Client: The target is a bacterial NADAR domain-containing protein: MSQPIYFFSKANEWFELSNFYPFGLIDDDGLYWPTVEHYFQAMKFLGKEYQDYREKIRQALSPGNAKKLGQTRELPLRTDWEQVKEDIMLIALRKKFSYAKMKQILLATENRHLYENSPYDYYWGIGKDHTGKNRLGELLMQVRKELFLT

The starting design is a 79-residue minibinder: GDDDDGEMSEEEEKREKKDAPDYEQVTKFAKEILEGGKLDADAAAAKIDKDKLSPADVKAIKRILVLVVAQAKLHKAQQ

What is the site like?

Consultant: It spans target loops, strands and helices. Aromatic and aliphatic residues, including Tyr21, Pro22, Phe23, Tyr32, Pro34 and Leu61, share it with charged ones such as Lys10, Glu16 and Arg58. Every structure and binding effect we discuss is a model prediction, not an experimental finding. Each variant is compared with the parent sequence, meaning the best binder design up to that point.

Client: Does Val68Glu, in binder helix 3, cost us anything in binding?

Consultant: Yes, predicted binding drops. Neither the starting design nor this variant can be placed reliably on the target, so contacts cannot explain the loss.

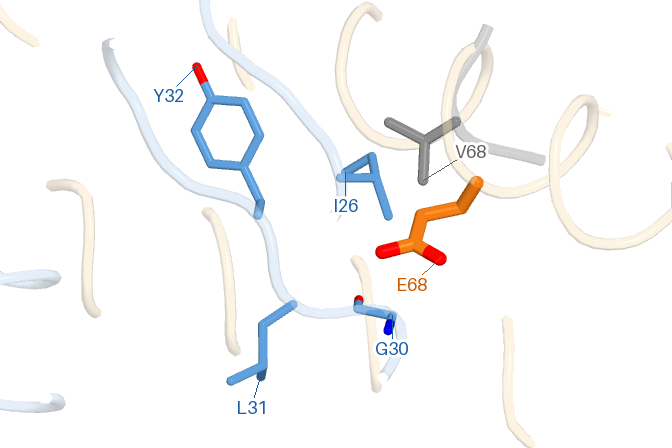
Val68Glu near target Ile26, Leu31 and Tyr32, with the old binder laid onto the new pose, the old side chain gray, the new one orange and target residues blue. In every panel, a dashed line is a polar contact in that particular model; the text goes by what most predictions agree on, which may be fewer bonds.

Client: Does the Arg15Ser variant, changed in helix 1, bind more tightly than the parent sequence?

Consultant: No, it is predicted to bind less tightly. A long, positive side chain becomes short and neutral, but without a dependable pose the cause remains open.

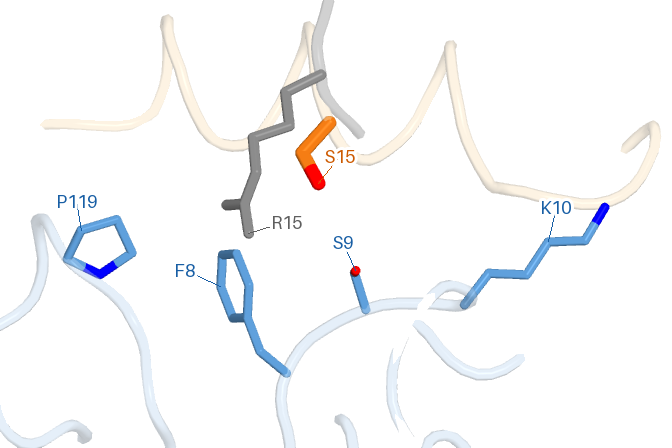
Arg15Ser with target Phe8, Ser9, Lys10 and Pro119.

Client: After the Lys31Phe mutation in helix 1, does binding go down?

Consultant: No, predicted binding rises sharply, and this becomes the parent sequence. The binder now has a well-defined pose, with Phe31 against target Tyr32, Pro34, Arg58 and Gln59. A rigid, nonpolar ring probably anchors it on this patch in a way that flexible, charged lysine cannot.

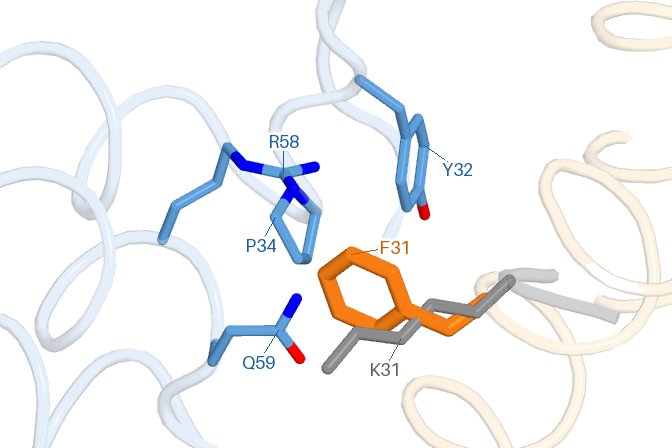
Lys31Phe with target Tyr32, Pro34, Arg58 and Gln59.

Client: True or false: with Val26Ala in helix 1, the binder no longer binds as well as the parent sequence.

Consultant: True, it binds far less well in the model. Val26 only grazes target Pro22, yet with alanine the pose becomes uncertain. So light a contact hardly explains the loss, though valine's branches may also support the binder's own packing.

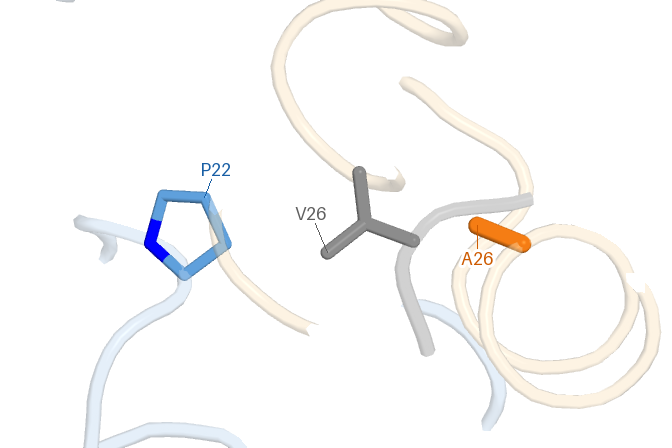
Val26Ala beside target Pro22, with the variant laid onto the earlier pose.

Client: Does Gln71Ile, in helix 3, cost us any binding?

Consultant: Yes, the predicted loss is large. Gln71 rests against target Phe23 and Ile26, while the variant has no reliable placement. Nonpolar neighbors might seem to invite isoleucine, but it branches near the backbone and lacks glutamine's reach and polar tip, any of which could matter.

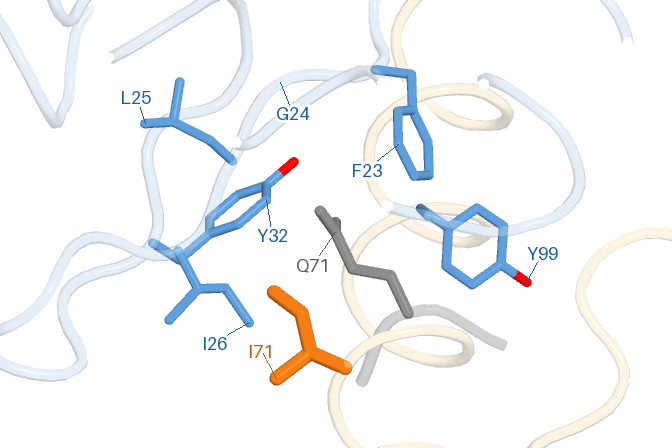
Gln71Ile laid onto the earlier pose, with target Phe23, Gly24, Ile26 and Tyr99.

Client: Does the Val68Phe variant bind more tightly than the parent sequence?

Consultant: No, far less tightly, by prediction. Val68 in helix 3 just brushes target Phe23 and Tyr32, and with phenylalanine no clear pose remains. The ring may be too large: a light contact need not mean there is room to fill.

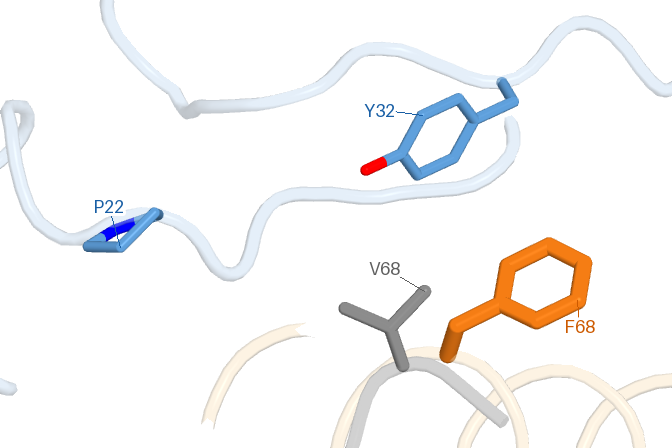
Val68Phe laid onto the earlier pose, with target Pro22 and Tyr32.

Client: After Ala30Trp in helix 1, does binding fall?

Consultant: Yes, computed binding falls steeply. Ala30 lies against target Tyr32, and tryptophan reaches target Phe23 as well. Binder Asp4 also leaves the like-charged target Glu82. These changes do not explain the loss; perhaps the broad, rigid indole fits only with strain.

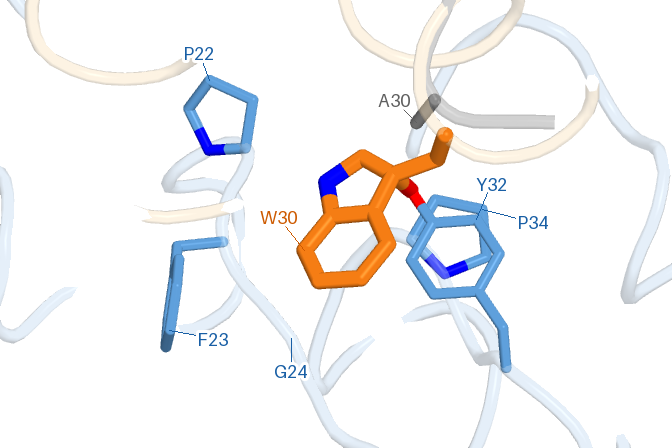
Ala30Trp with target Pro22, Phe23, Tyr32 and Pro34.

Client: True or false: Thr27Ile, in helix 1, weakens binding.

Consultant: False, predicted binding is about the same, and Thr27 stays. Both side chains sit against target Pro34 and Leu61. Isoleucine gives up threonine's hydrogen bond to the Leu61 backbone, but binder Glu24 gains a backbone hydrogen bond to that residue and binder Val26 settles against target Pro22, which may compensate.

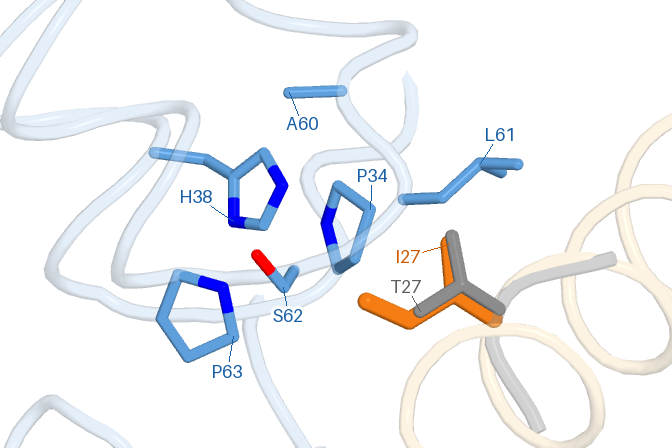
Thr27Ile with target Pro34, Ala60, Leu61 and Ser62.

Client: Is there a binding cost to Lys28Asn, also in helix 1?

Consultant: No, binding is expected to hold, though without a gain the parent sequence stands. Lys28 leans on target Leu61. Asn28 instead meets target Phe20 and Ser62 and hydrogen-bonds to the Gly64 backbone. The binder adopts a different pose, so this is more than a local exchange of contacts.

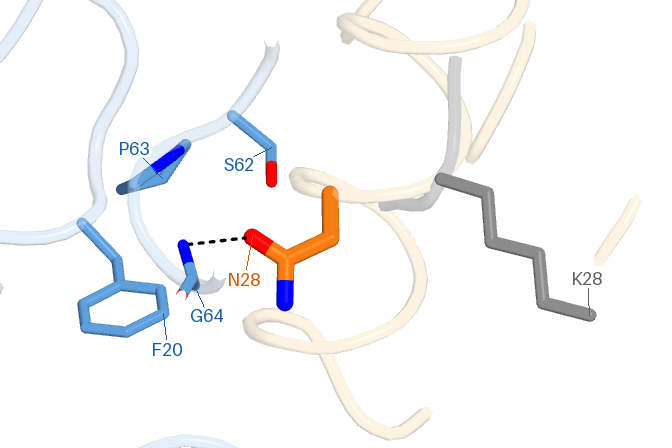
Lys28Asn with target Phe20, Ser62 and Gly64, the old binder laid onto the new pose.

Client: Does the Val68Arg variant bind more tightly than the parent sequence?

Consultant: No, modelled binding is far weaker. Arginine presses on target Phe23 and Tyr32, which valine only skims, and hydrogen-bonds to Tyr32 and the backbones of target Pro22 and Pro34. However, the pose shifts. Binder Glu12 loses its salt bridge to target Lys67, and binder Met8 its backbone hydrogen bond to target Gln71, although binder Asp4 escapes target Glu82. Accommodating arginine seems to cost more than its new bonds return.

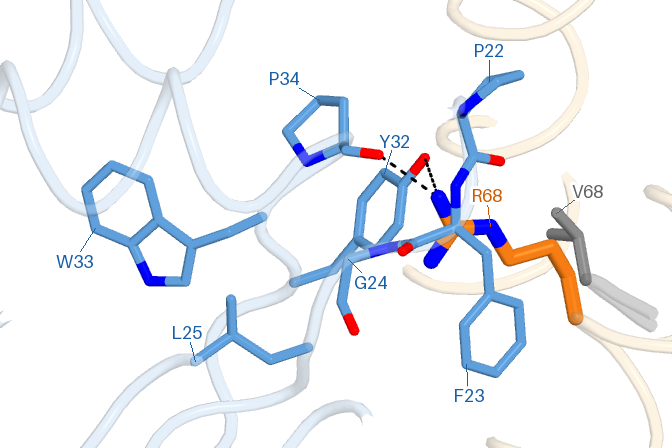
Val68Arg with target Pro22, Phe23, Tyr32 and Pro34.

Client: Does Leu74Glu, in helix 3, cost us anything?

Consultant: No, it gains predicted binding and joins the parent sequence. Glutamate keeps leucine's contact with target Tyr99, adds target Ala100 and hydrogen-bonds to its backbone, which leucine's side chain cannot do. Elsewhere, binder Arg63 gains a salt bridge to target Glu16, and binder Leu34 and Leu67 meet target Ile26 and Tyr21 respectively, while binder Gln71 leaves Ile26. The benefit may be spread across these changes.

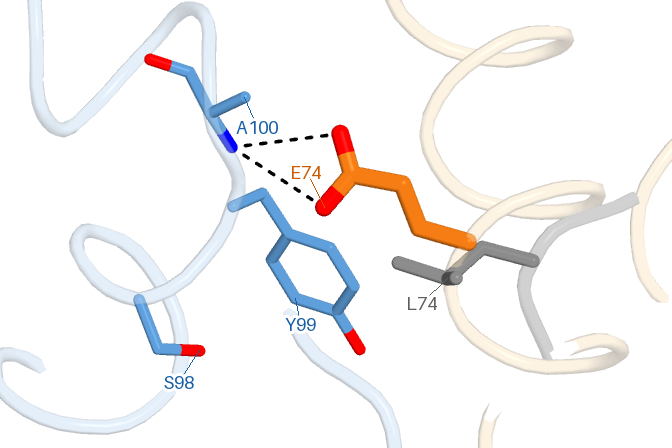
Leu74Glu with target Ser98, Tyr99 and Ala100.

Client: True or false: with Ile64Val in helix 3, the binder binds less well.

Consultant: False, it is predicted to bind about as well, and Ile64 is retained. Both residues lie against target Tyr21 and Pro22, so isoleucine's extra carbon appears dispensable.

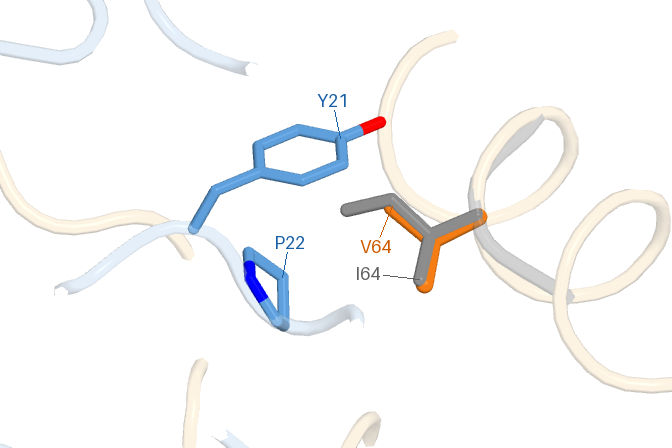
Ile64Val with target Tyr21 and Pro22.

Client: Does Phe31Met cost us any binding?

Consultant: Yes, a great deal in the model. Methionine keeps target Tyr32 and Pro34 but no longer covers Arg58 and Gln59. Binder Lys28, Leu34 and Leu67 also lose their respective contacts with target Leu61, Ile26 and Tyr21. This suggests that the helix 1 anchor needs the ring's broad, flat shape as well as its hydrophobicity.

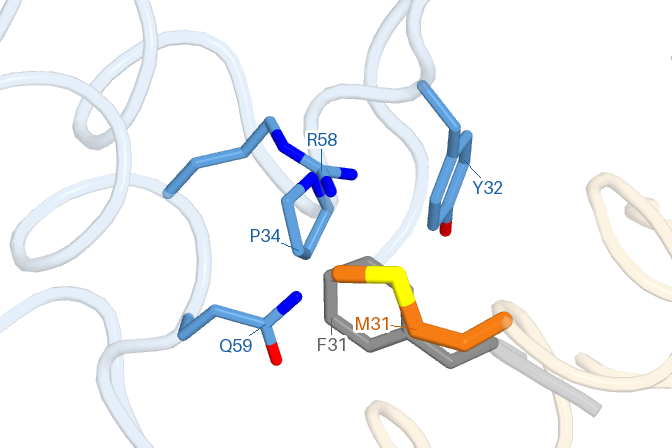
Phe31Met with target Tyr32, Pro34, Arg58 and Gln59.

Client: Does the Glu13Tyr variant, changed in helix 1, bind more tightly?

Consultant: No, predicted affinity is about level, so it is not kept. Glu13 scarcely reaches target Lys68, whereas tyrosine lies against target Gly64 and Asn65 and hydrogen-bonds to the latter. Binder Leu67 meanwhile loses contact with target Met102, possibly offsetting that.

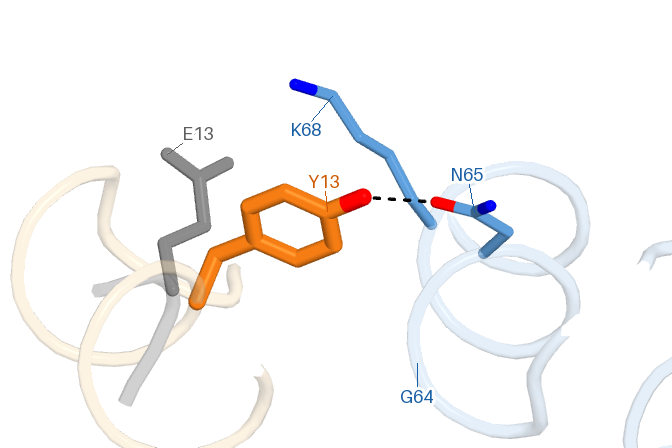
Glu13Tyr with target Gly64, Asn65 and Lys68.

Client: After the Ala30Gln mutation, does binding go down?

Consultant: No, computed binding goes up, and the mutation is carried forward. Where alanine touches only target Tyr32, glutamine fits against Pro22, Tyr32 and Pro34, hydrogen-bonding to the tyrosine and to the backbone of each proline. That apparently outweighs binder Lys28 and Leu34 losing target Leu61 and Ile26. A slim, flexible amide probably suits this spot better than tryptophan does. Binder Arg68 finds the same hydrogen-bond partners, so the way they are reached seems to matter.

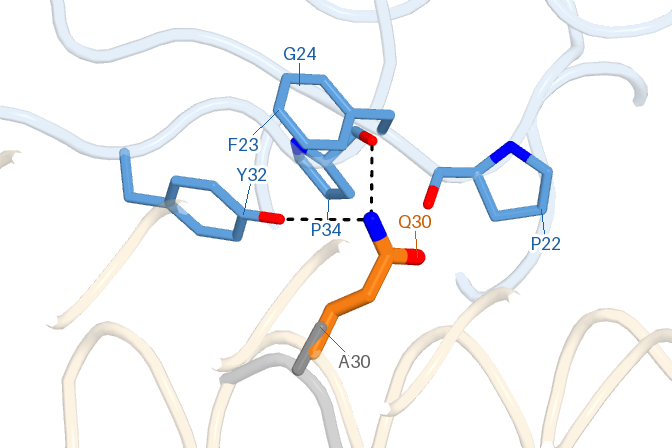
Ala30Gln with target Pro22, Phe23, Tyr32 and Pro34.

Client: True or false: Leu34Met, in helix 1, binds less well than the parent sequence.

Consultant: False, expected binding is much the same, and Leu34 remains. Methionine keeps leucine's contact with target Tyr32 and adds Ile26, but the extra nonpolar contact brings no evident benefit.

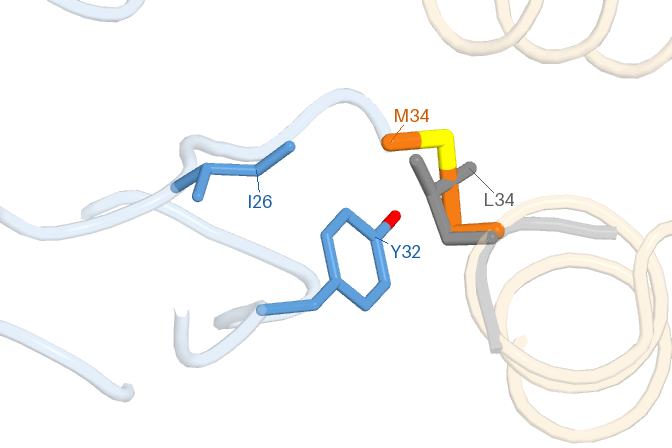
Leu34Met with target Ile26 and Tyr32.

Client: Does Glu12Trp, early in helix 1, cost us anything?

Consultant: No, predicted binding holds, and the parent sequence is unchanged. Tryptophan keeps glutamate's contact with target Tyr120 and also lies against Phe20 and Lys67. Binder Glu11 and Lys28 pick up target Tyr120 and Leu61, while binder Asp19 loses a backbone hydrogen bond to target Lys10. Added packing may simply balance the lost bond and charge.

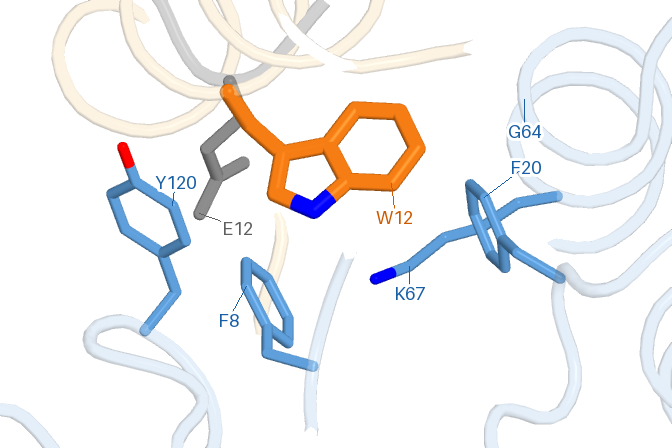
Glu12Trp with target Phe20, Lys67 and Tyr120.

Client: Does the Asp22Phe variant, changed in helix 1, bind more tightly?

Consultant: Yes, it is predicted to, and it becomes the parent sequence. Aspartate has no consistent target partner, whereas phenylalanine rests on target Lys10 and Phe15, plausibly using the lysine's hydrocarbon stem and the neighboring ring. Binder Asp19 trades its backbone hydrogen bond with Lys10 for packing and a salt bridge, and binder Met8 meets target Lys68. These may contribute too.

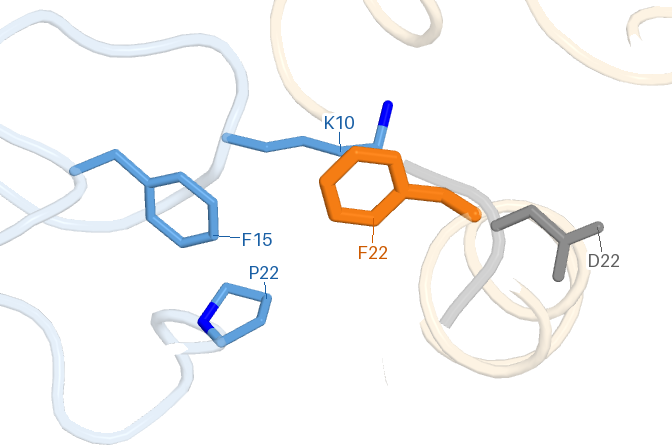
Asp22Phe with target Lys10, Phe15 and Pro22.

Client: Which design is best overall?

Consultant: The one combining Lys31Phe, Leu74Glu, Ala30Gln and Asp22Phe, which has a confidently modelled interface and far better predicted binding than the start. Its sequence is: GDDDDGEMSEEEEKREKKDAPFYEQVTKFQFEILEGGKLDADAAAAKIDKDKLSPADVKAIKRILVLVVAQAKEHKAQQ

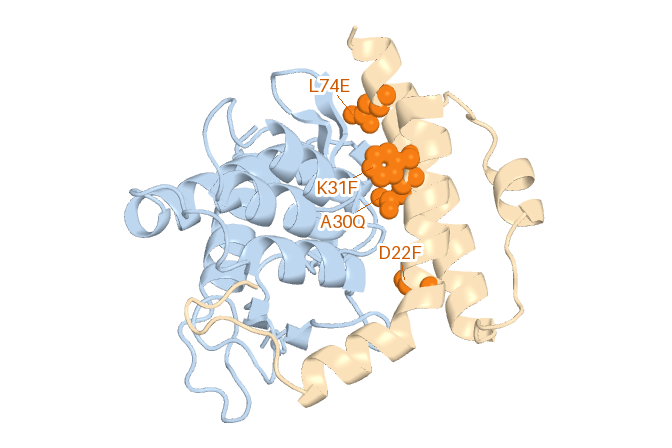
The whole final complex, with the target pale blue, the binder pale orange and side chains that differ from the start as orange spheres.

Client: What does this target want from a binder?

Consultant: On binder helix 1, the predictions favor an aromatic ring at 31 against target Tyr32, Pro34, Arg58 and Gln59, and another at 22 against target Lys10 and Phe15. Between them, they favor valine at 26 and a slender hydrogen-bonding glutamine at 30. On helix 3, they favor compact valine at 68, glutamine at 71 and glutamate at 74, reaching the backbone of target Ala100.

Binder positions 12, 13, 27, 28, 34 and 64 each tolerate the one alternative tried. The predictions argue against lysine or methionine at 31, tryptophan at 30, alanine at 26, isoleucine at 71, bulky or charged residues at 68 and, without a structural explanation, serine at 15. Extra contacts alone do not ensure better predicted binding, especially when making them displaces the rest of the interface.